The target was a stress-response A/B barrel domain-containing protein from Agaricomycetes, possibly a single domain of it.

Target sequence: MSPITRFVAFKYKPTVTEEEKKAAIQGLLDLYALKSEYVSDVQVGKNNNGEGYSKGFDVAFSVKFRSVEDRDKFNPDADHITYGMSVIPIVEDLMVYDFVNGEY

Starting minibinder sequence: SEFEEIKEELVEEMAEILKKVLKENGLPLDDEKMAKLKEILLNLNIDNVDENVDKIKEIFKDFEDPLLIEMIVQYIRSWAILIELFEEEEDE

Co-folded model of the target and the binder:
């Protein structure tokens, strides 16, 4: 059983308010708490890199799934989809990487 | 077969989930779009999901939101993978 690390980043639309950003982050945290049977080790934070390699992405988060099976059950989960739809109006772009630590 | 009955239940469930979520975002699916969606999903598998992507996008093209349409496509891809997992469990 190989844990999966998921890395996600959002790029907000230029018109998005700080209140909307805060709500998006709170919704993210609420989703992962609700789905803690599949996902753990939640970390989230705004970009503070000044080197210029962030491609305009504003916030990133990472989570861990215990296995491919848990990730594959989480992906189509109704609460996950509901959250995803809630952020569509405020994001210009998003990025998702899934990987196993140590596999290159 | 037992897998075919499970697949029909899963297709109904995922279509209703999508309908509910879109309605909550002001994007209701009419009965014709729902019927087309369910037909595509019943024939969907991991080997043909890419061939069906254009059909799925056609159902939702009048939403005029490329990121939303792509998210719907990825949700459907996720269901194709999940359905395959149920098929594999039944064969064992």
């Amino acid at each position: 059983m190989s844990p999966i690390t998921r890395f996600v980043a959002f790029k907000y639309k230029p018109t998005v308010t700080e209140e909307e950003k805060k709500a998006a982050i709170q919704g993210l945290l609420d989703l992962y708490a609700l789905k803690s049977e599949y996902v753990s080790d939640v970390q989230v934070g705004k970009n503070n890199n000044g080197e210029g390699y962030s491609k305009g992405f504003d916030v990133a988060f990472s989570v861990k799934f215990r296995s491919v099976e848990d990730r594959d059950k989480f992906n189509p989960d109704a609460d996950h989809i509901t959250y995803g739809m809630s952020v569509i109006p405020i994001v210009e772009d998003l990025m998702v990487y899934d990987f196993v630590n140590g596999e290159y | 077969s037992e897998f075919e009955e499970i697949k029909e239940e899963l297709v109904e469930e995922m279509a209703e989930i999508l309908k509910k979520v879109l309605k909550e975002n002001g994007l209701p699916l009419d009965d014709e779009k729902m019927a087309k969606l369910k037909e595509i999903l019943l024939n969907l598998n991991i080997d043909n999901v890419d061939e069906n992507v254009d059909k799925i996008k056609e159902i939702f093209k009048d939403f005029e939101d490329p990121l939303l349409i792509e998210m719907i496509v990825q949700y459907i891809r996720s269901w194709a993978i999940l359905i395959e997992l149920f098929e594999e469990e039944e064969d064992e």

All structures and changes in binding described here were computed, not measured.

## Serine 78 to arginine

The first variant changed binder serine 78 to arginine. The serine, in helix 4, lay against Asn75 and Pro76 of the target. Predicted affinity fell sharply, and the starting sequence remained the parent. The variant could not be placed on the target with confidence, perhaps because a long, charged side chain did not fit where serine had.

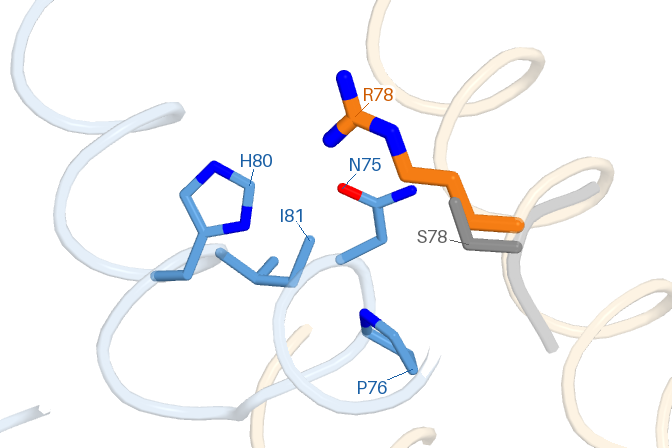
Serine 78 to arginine beside target Asn75, Pro76, His80 and Ile81, with the old side chain gray, the new one orange and target residues blue. These views use one predicted model apiece and draw its polar contacts as dashes; the discussion ignores those that don't recur across predictions.

## Leucine 82 to tyrosine

Binder leucine 82, a turn further along helix 4 and touching target Pro76, was changed to tyrosine. The result was a large predicted gain, and this became the parent sequence. Tyrosine kept Pro76 and reached target Lys73, which binder Leu85 now also touched, while binder Val21 left target Thr82. The broad ring probably covered the proline and the lysine's hydrocarbon stem better than leucine could.

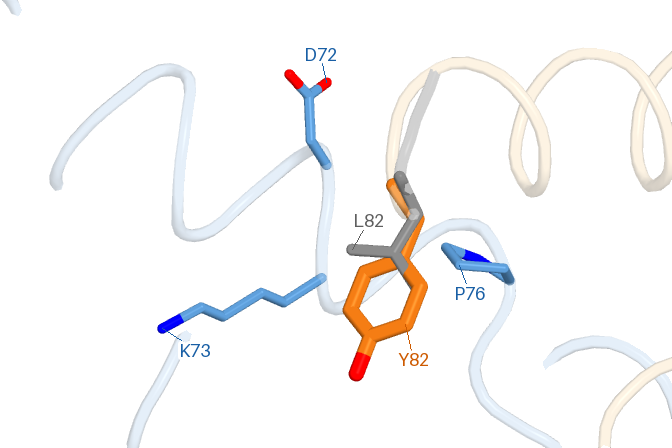
Leucine 82 to tyrosine, with target Asp72, Lys73 and Pro76.

## Serine 78 to threonine

Binder serine 78, next to target Asn75 and Pro76, was changed to threonine. This variant was expected to be a much weaker binder and was dropped. No reliable binding arrangement emerged. Threonine adds only a methyl group, so the site may have been too tight for a branch near the backbone.

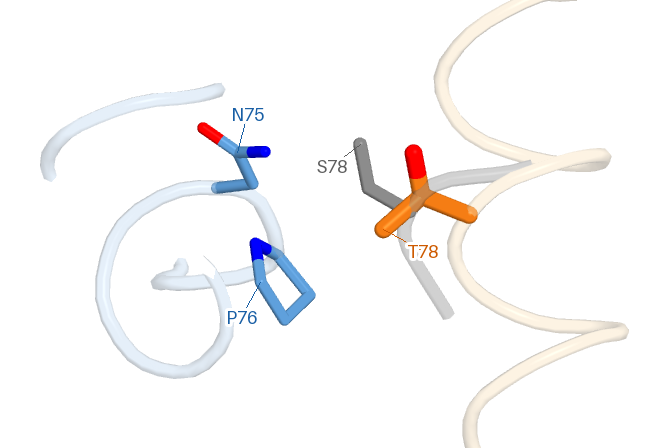
Serine 78 to threonine, with target Asn75 and Pro76.

## Serine 78 to aspartate

Another variant changed binder serine 78 to aspartate at the same Asn75 and Pro76 patch of the target. Predicted affinity fell, and the parent sequence stood. Aspartate kept both neighbors, but target Met85 traded binder Asn25 and Met71 for Ile72. All the replacements at position 78 were larger than serine, suggesting limited room, and aspartate may also have paid for partly burying a charge.

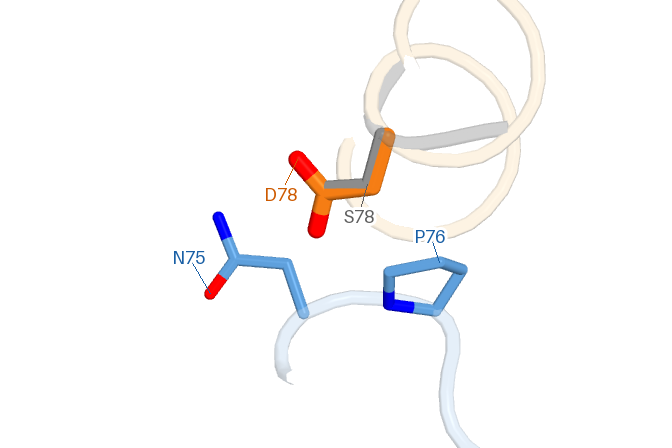
Serine 78 to aspartate, with target Asn75 and Pro76.

## Tyrosine 75 to phenylalanine

Binder tyrosine 75, in helix 4 against target Ile81, was changed to phenylalanine. The change was predicted to be highly damaging and was not kept. The ring still met Ile81, but in helix 1 of the binder, Val21 lost that residue and Leu22 and Asn25 lost target Met85. The hydroxyl may have helped seat the binder, although the parent's contacts did not show how.

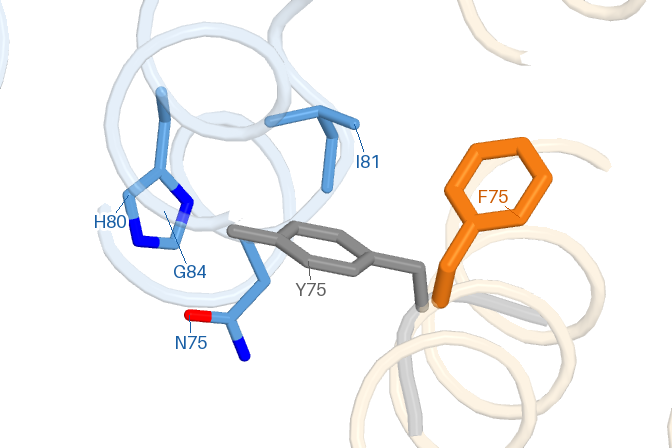
Tyrosine 75 to phenylalanine, with target Asn75, His80, Ile81 and Gly84.

## Isoleucine 81 to leucine

In helix 4, binder isoleucine 81 rested against target Asp72 and was changed to leucine. A predicted loss followed, leaving the parent sequence in place. Leucine only grazed Asp72, and target Met85 exchanged binder Asn25 for Ile72. Since the side chains are isomers, shape rather than size probably mattered.

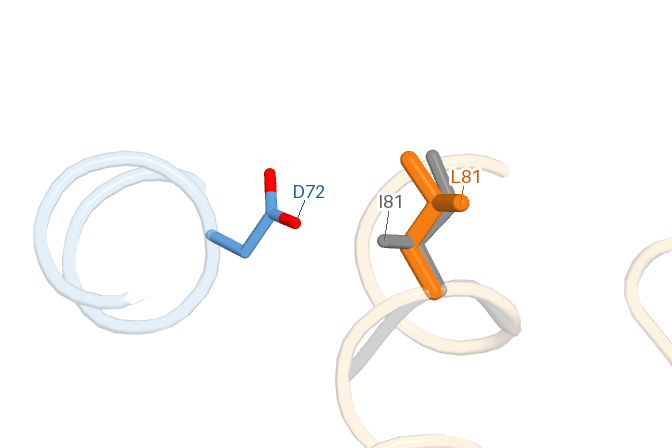
Isoleucine 81 to leucine, with target Asp72.

## Leucine 22 to phenylalanine

Binder leucine 22, in helix 1 and touching target Met85, was changed to phenylalanine. Predicted affinity dropped steeply, and the variant was discarded. The ring made little contact with Met85. Binder Asn25 also lost Met85, Val21 lost target Ile81, and Leu67 moved from target Ile88 to Val91. The rigid, bulkier ring may have displaced helix 1.

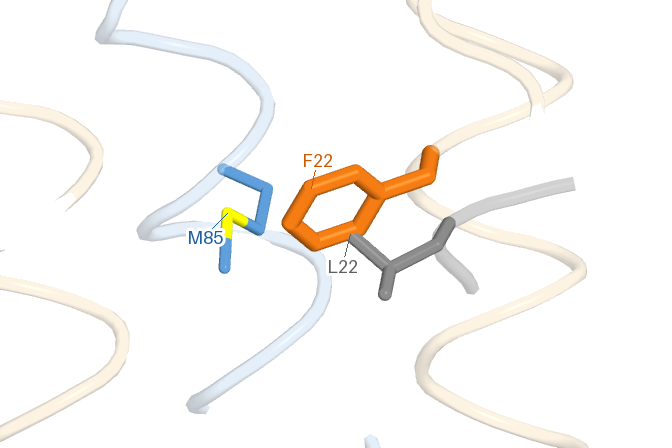
Leucine 22 to phenylalanine, with target Met85.

## Leucine 67 to arginine

Binder leucine 67, in helix 4 against target Ile88, was changed to arginine. The variant was expected to be a weaker binder and was set aside. Arginine hydrogen-bonded to the target backbone at Ile88, Val91 and Glu92, but sat near the positive charge of target Lys13, and binder Trp79 lost target Pro76. Repulsion and poorer nonpolar packing probably outweighed the new bonds.

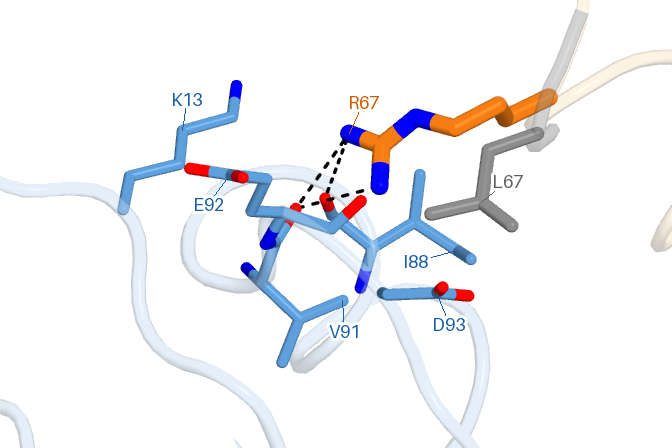
Leucine 67 to arginine, with target Lys13, Ile88, Val91, Glu92 and Asp93.

## Isoleucine 17 to glycine

Binder isoleucine 17, which met target Ala78 from helix 1, was changed to glycine. This was predicted to be damaging, so the parent sequence was retained. Glycine held no consistent contact with the target, and binder Val21 and Trp79 lost target Ile81 and Pro76, respectively. Removing the side chain likely uncovered a nonpolar patch, and glycine also tends to destabilize helices.

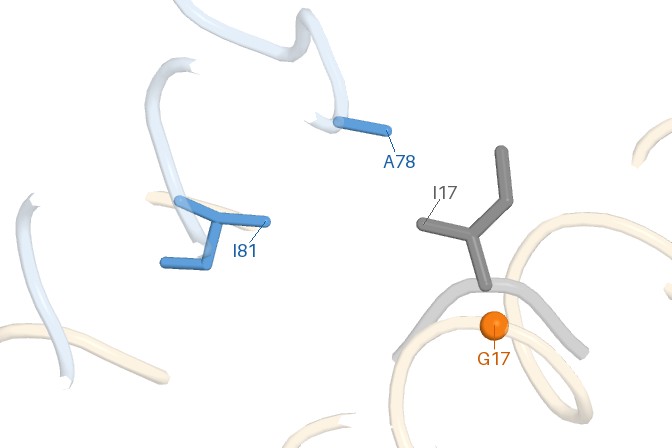
Isoleucine 17 to glycine, with target Ala78 and Ile81.

## Leucine 68 to asparagine

Binder leucine 68, in helix 4 against target Met85, was changed to asparagine. The predicted loss was large, and the change went no further. Asparagine only brushed target Met85 and Ile88, and binder Leu22 lost Met85. Binder Asp65 gained a salt bridge with target Lys13 and Val21 met target Thr82, but these apparently could not offset a polar amide among hydrophobic neighbors.

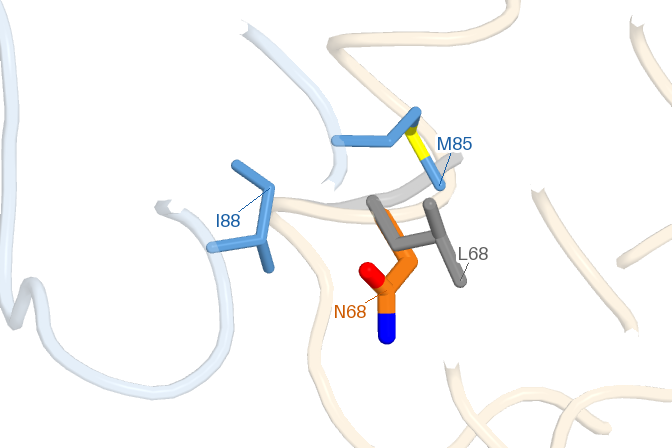
Leucine 68 to asparagine, with target Met85 and Ile88.

## Valine 21 to asparagine

In helix 1, binder valine 21 touched target Ile81 and Met85 and was changed to asparagine. Predicted affinity rose, making this variant the parent sequence. Asparagine stayed against Met85 and hydrogen-bonded to target Thr82, while binder Met14 and Ile17 took over contact with Ile81. Binder Asn25 and Leu68 loosened from Met85, and Trp79 from target Pro76. The amide probably suited this spot because a polar partner was within reach.

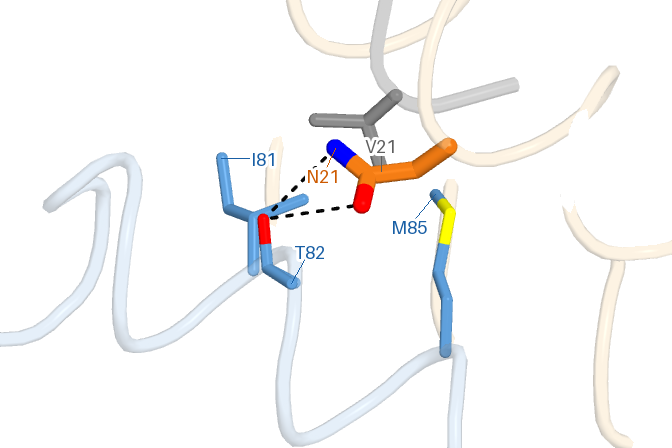
Valine 21 to asparagine, with target Ile81, Thr82 and Met85.

## Asparagine 25 to leucine

Binder asparagine 25, a turn further along helix 1, only skimmed target Met85 and Pro89 and was changed to leucine. This was predicted to be advantageous and was carried into the parent sequence. Leucine settled against both residues, whose nonpolar side chains likely favored a hydrocarbon over an amide.

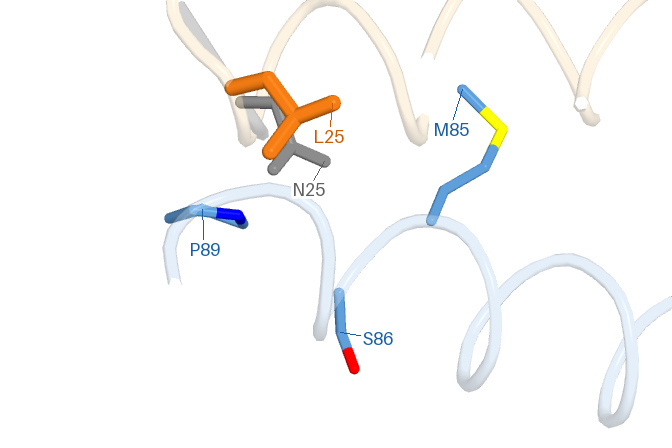
Asparagine 25 to leucine, with target Met85, Ser86 and Pro89.

## Tyrosine 82 to leucine

Binder tyrosine 82, lying across target Lys73 and Pro76, was changed back to leucine. The variant was expected to be a far weaker binder, so tyrosine stayed. Leucine reached only Pro76. Binder Met14 and Ile17 lost target Ile81, and Tyr75 lost a hydrogen bond to the backbone of target His80, although Tyr75 gained target Pro76 and binder Leu18 gained target Met85. The ring thus seemed to help position the wider interface.

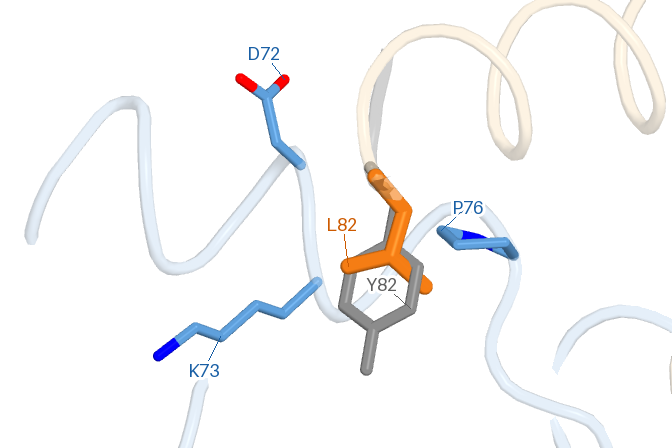
Tyrosine 82 to leucine, with target Asp72, Lys73 and Pro76.

## Isoleucine 17 to valine

Binder isoleucine 17, now touching target Ala78 and Ile81, was changed to valine. The change was predicted to be tolerated, with affinity about level, and the parent sequence kept isoleucine. Valine preserved both contacts. Taken with the glycine variant, this suggested that a branched nonpolar side chain helped but its extra carbon mattered little.

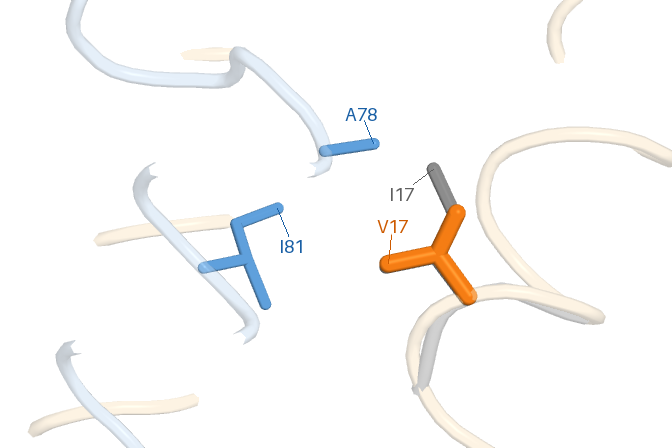
Isoleucine 17 to valine, with target Ala78 and Ile81.

## Tyrosine 75 to tryptophan

Binder tyrosine 75 was changed to tryptophan. The tyrosine lay against target His80 and Ile81 and hydrogen-bonded to the His80 backbone. Predicted affinity fell a long way, and tyrosine was retained. Tryptophan kept Ile81 but bonded to the backbone of target Pro76 instead. Binder Met14 and Ile17 lost Ile81, Leu18 gained target Met85, and binder Glu89 approached the like-charged target Glu69. Neither aromatic replacement offered tyrosine's hydroxyl, which may explain both losses.

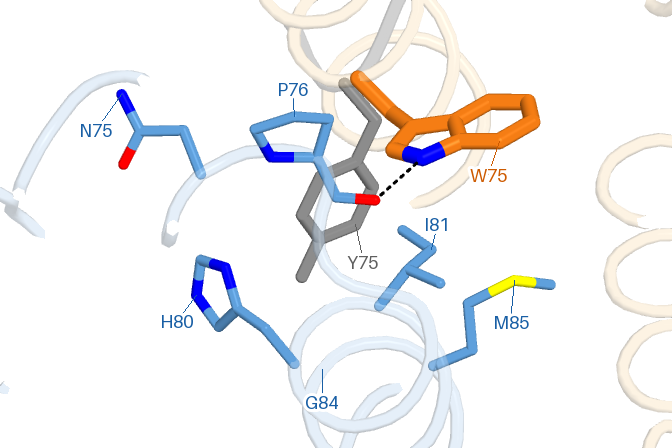
Tyrosine 75 to tryptophan, with target Asn75, Pro76, His80, Ile81, Gly84 and Met85.

## Leucine 25 to tryptophan

Binder leucine 25, against target Met85 and Pro89, was changed to tryptophan. The outcome was a predicted loss, and leucine stayed. Tryptophan hydrogen-bonded to the Met85 backbone and touched target Ile88 and Pro89, but binder Leu67 lost target Leu94 and Leu68 lost Ile88. The large ring may have crowded the start of helix 4 away from the target.

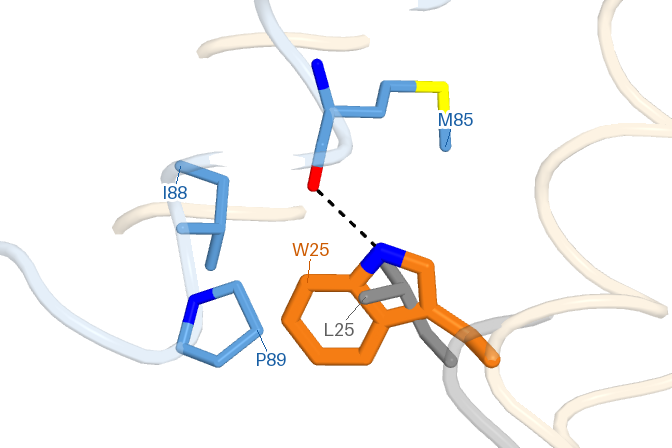
Leucine 25 to tryptophan, with target Met85, Ile88 and Pro89.

## The resulting design

The best design combined leucine 82 to tyrosine, valine 21 to asparagine and asparagine 25 to leucine. It was expected to be a much stronger binder than the starting sequence, and its interface was predicted with confidence.

Final sequence: SEFEEIKEELVEEMAEILKKNLKELGLPLDDEKMAKLKEILLNLNIDNVDENVDKIKEIFKDFEDPLLIEMIVQYIRSWAIYIELFEEEEDE

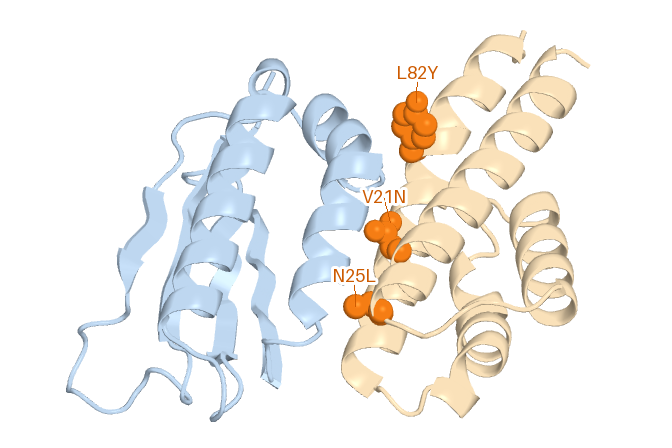
The final complex, with the target pale blue, the binder pale orange and side chains that differ from the start as orange spheres.

The predictions favored nonpolar cover from binder helices 1 and 4 over target Ala78, Ile81, Met85, Ile88 and Pro89. This came from Met14 and Met71, isoleucine or valine at 17, and leucines at 22, 25, 67 and 68. Polar groups were favored where they had a well-placed partner: binder Asn21 with target Thr82, and binder Tyr75 with the target His80 backbone. Further along helix 4, the preferred residues were a small serine at 78 beside target Asn75 and Pro76, isoleucine at 81 against target Asp72, and tyrosine at 82 across target Lys73 and Pro76.

The predictions disfavored enlarging binder position 78, swapping Tyr75 for another aromatic, bulky rings at 22 or 25, glycine at 17, a polar residue at 68, and a positive charge at 67 near target Lys13. New hydrogen bonds or salt bridges did not bring a predicted gain when they came at the cost of the surrounding hydrophobic fit.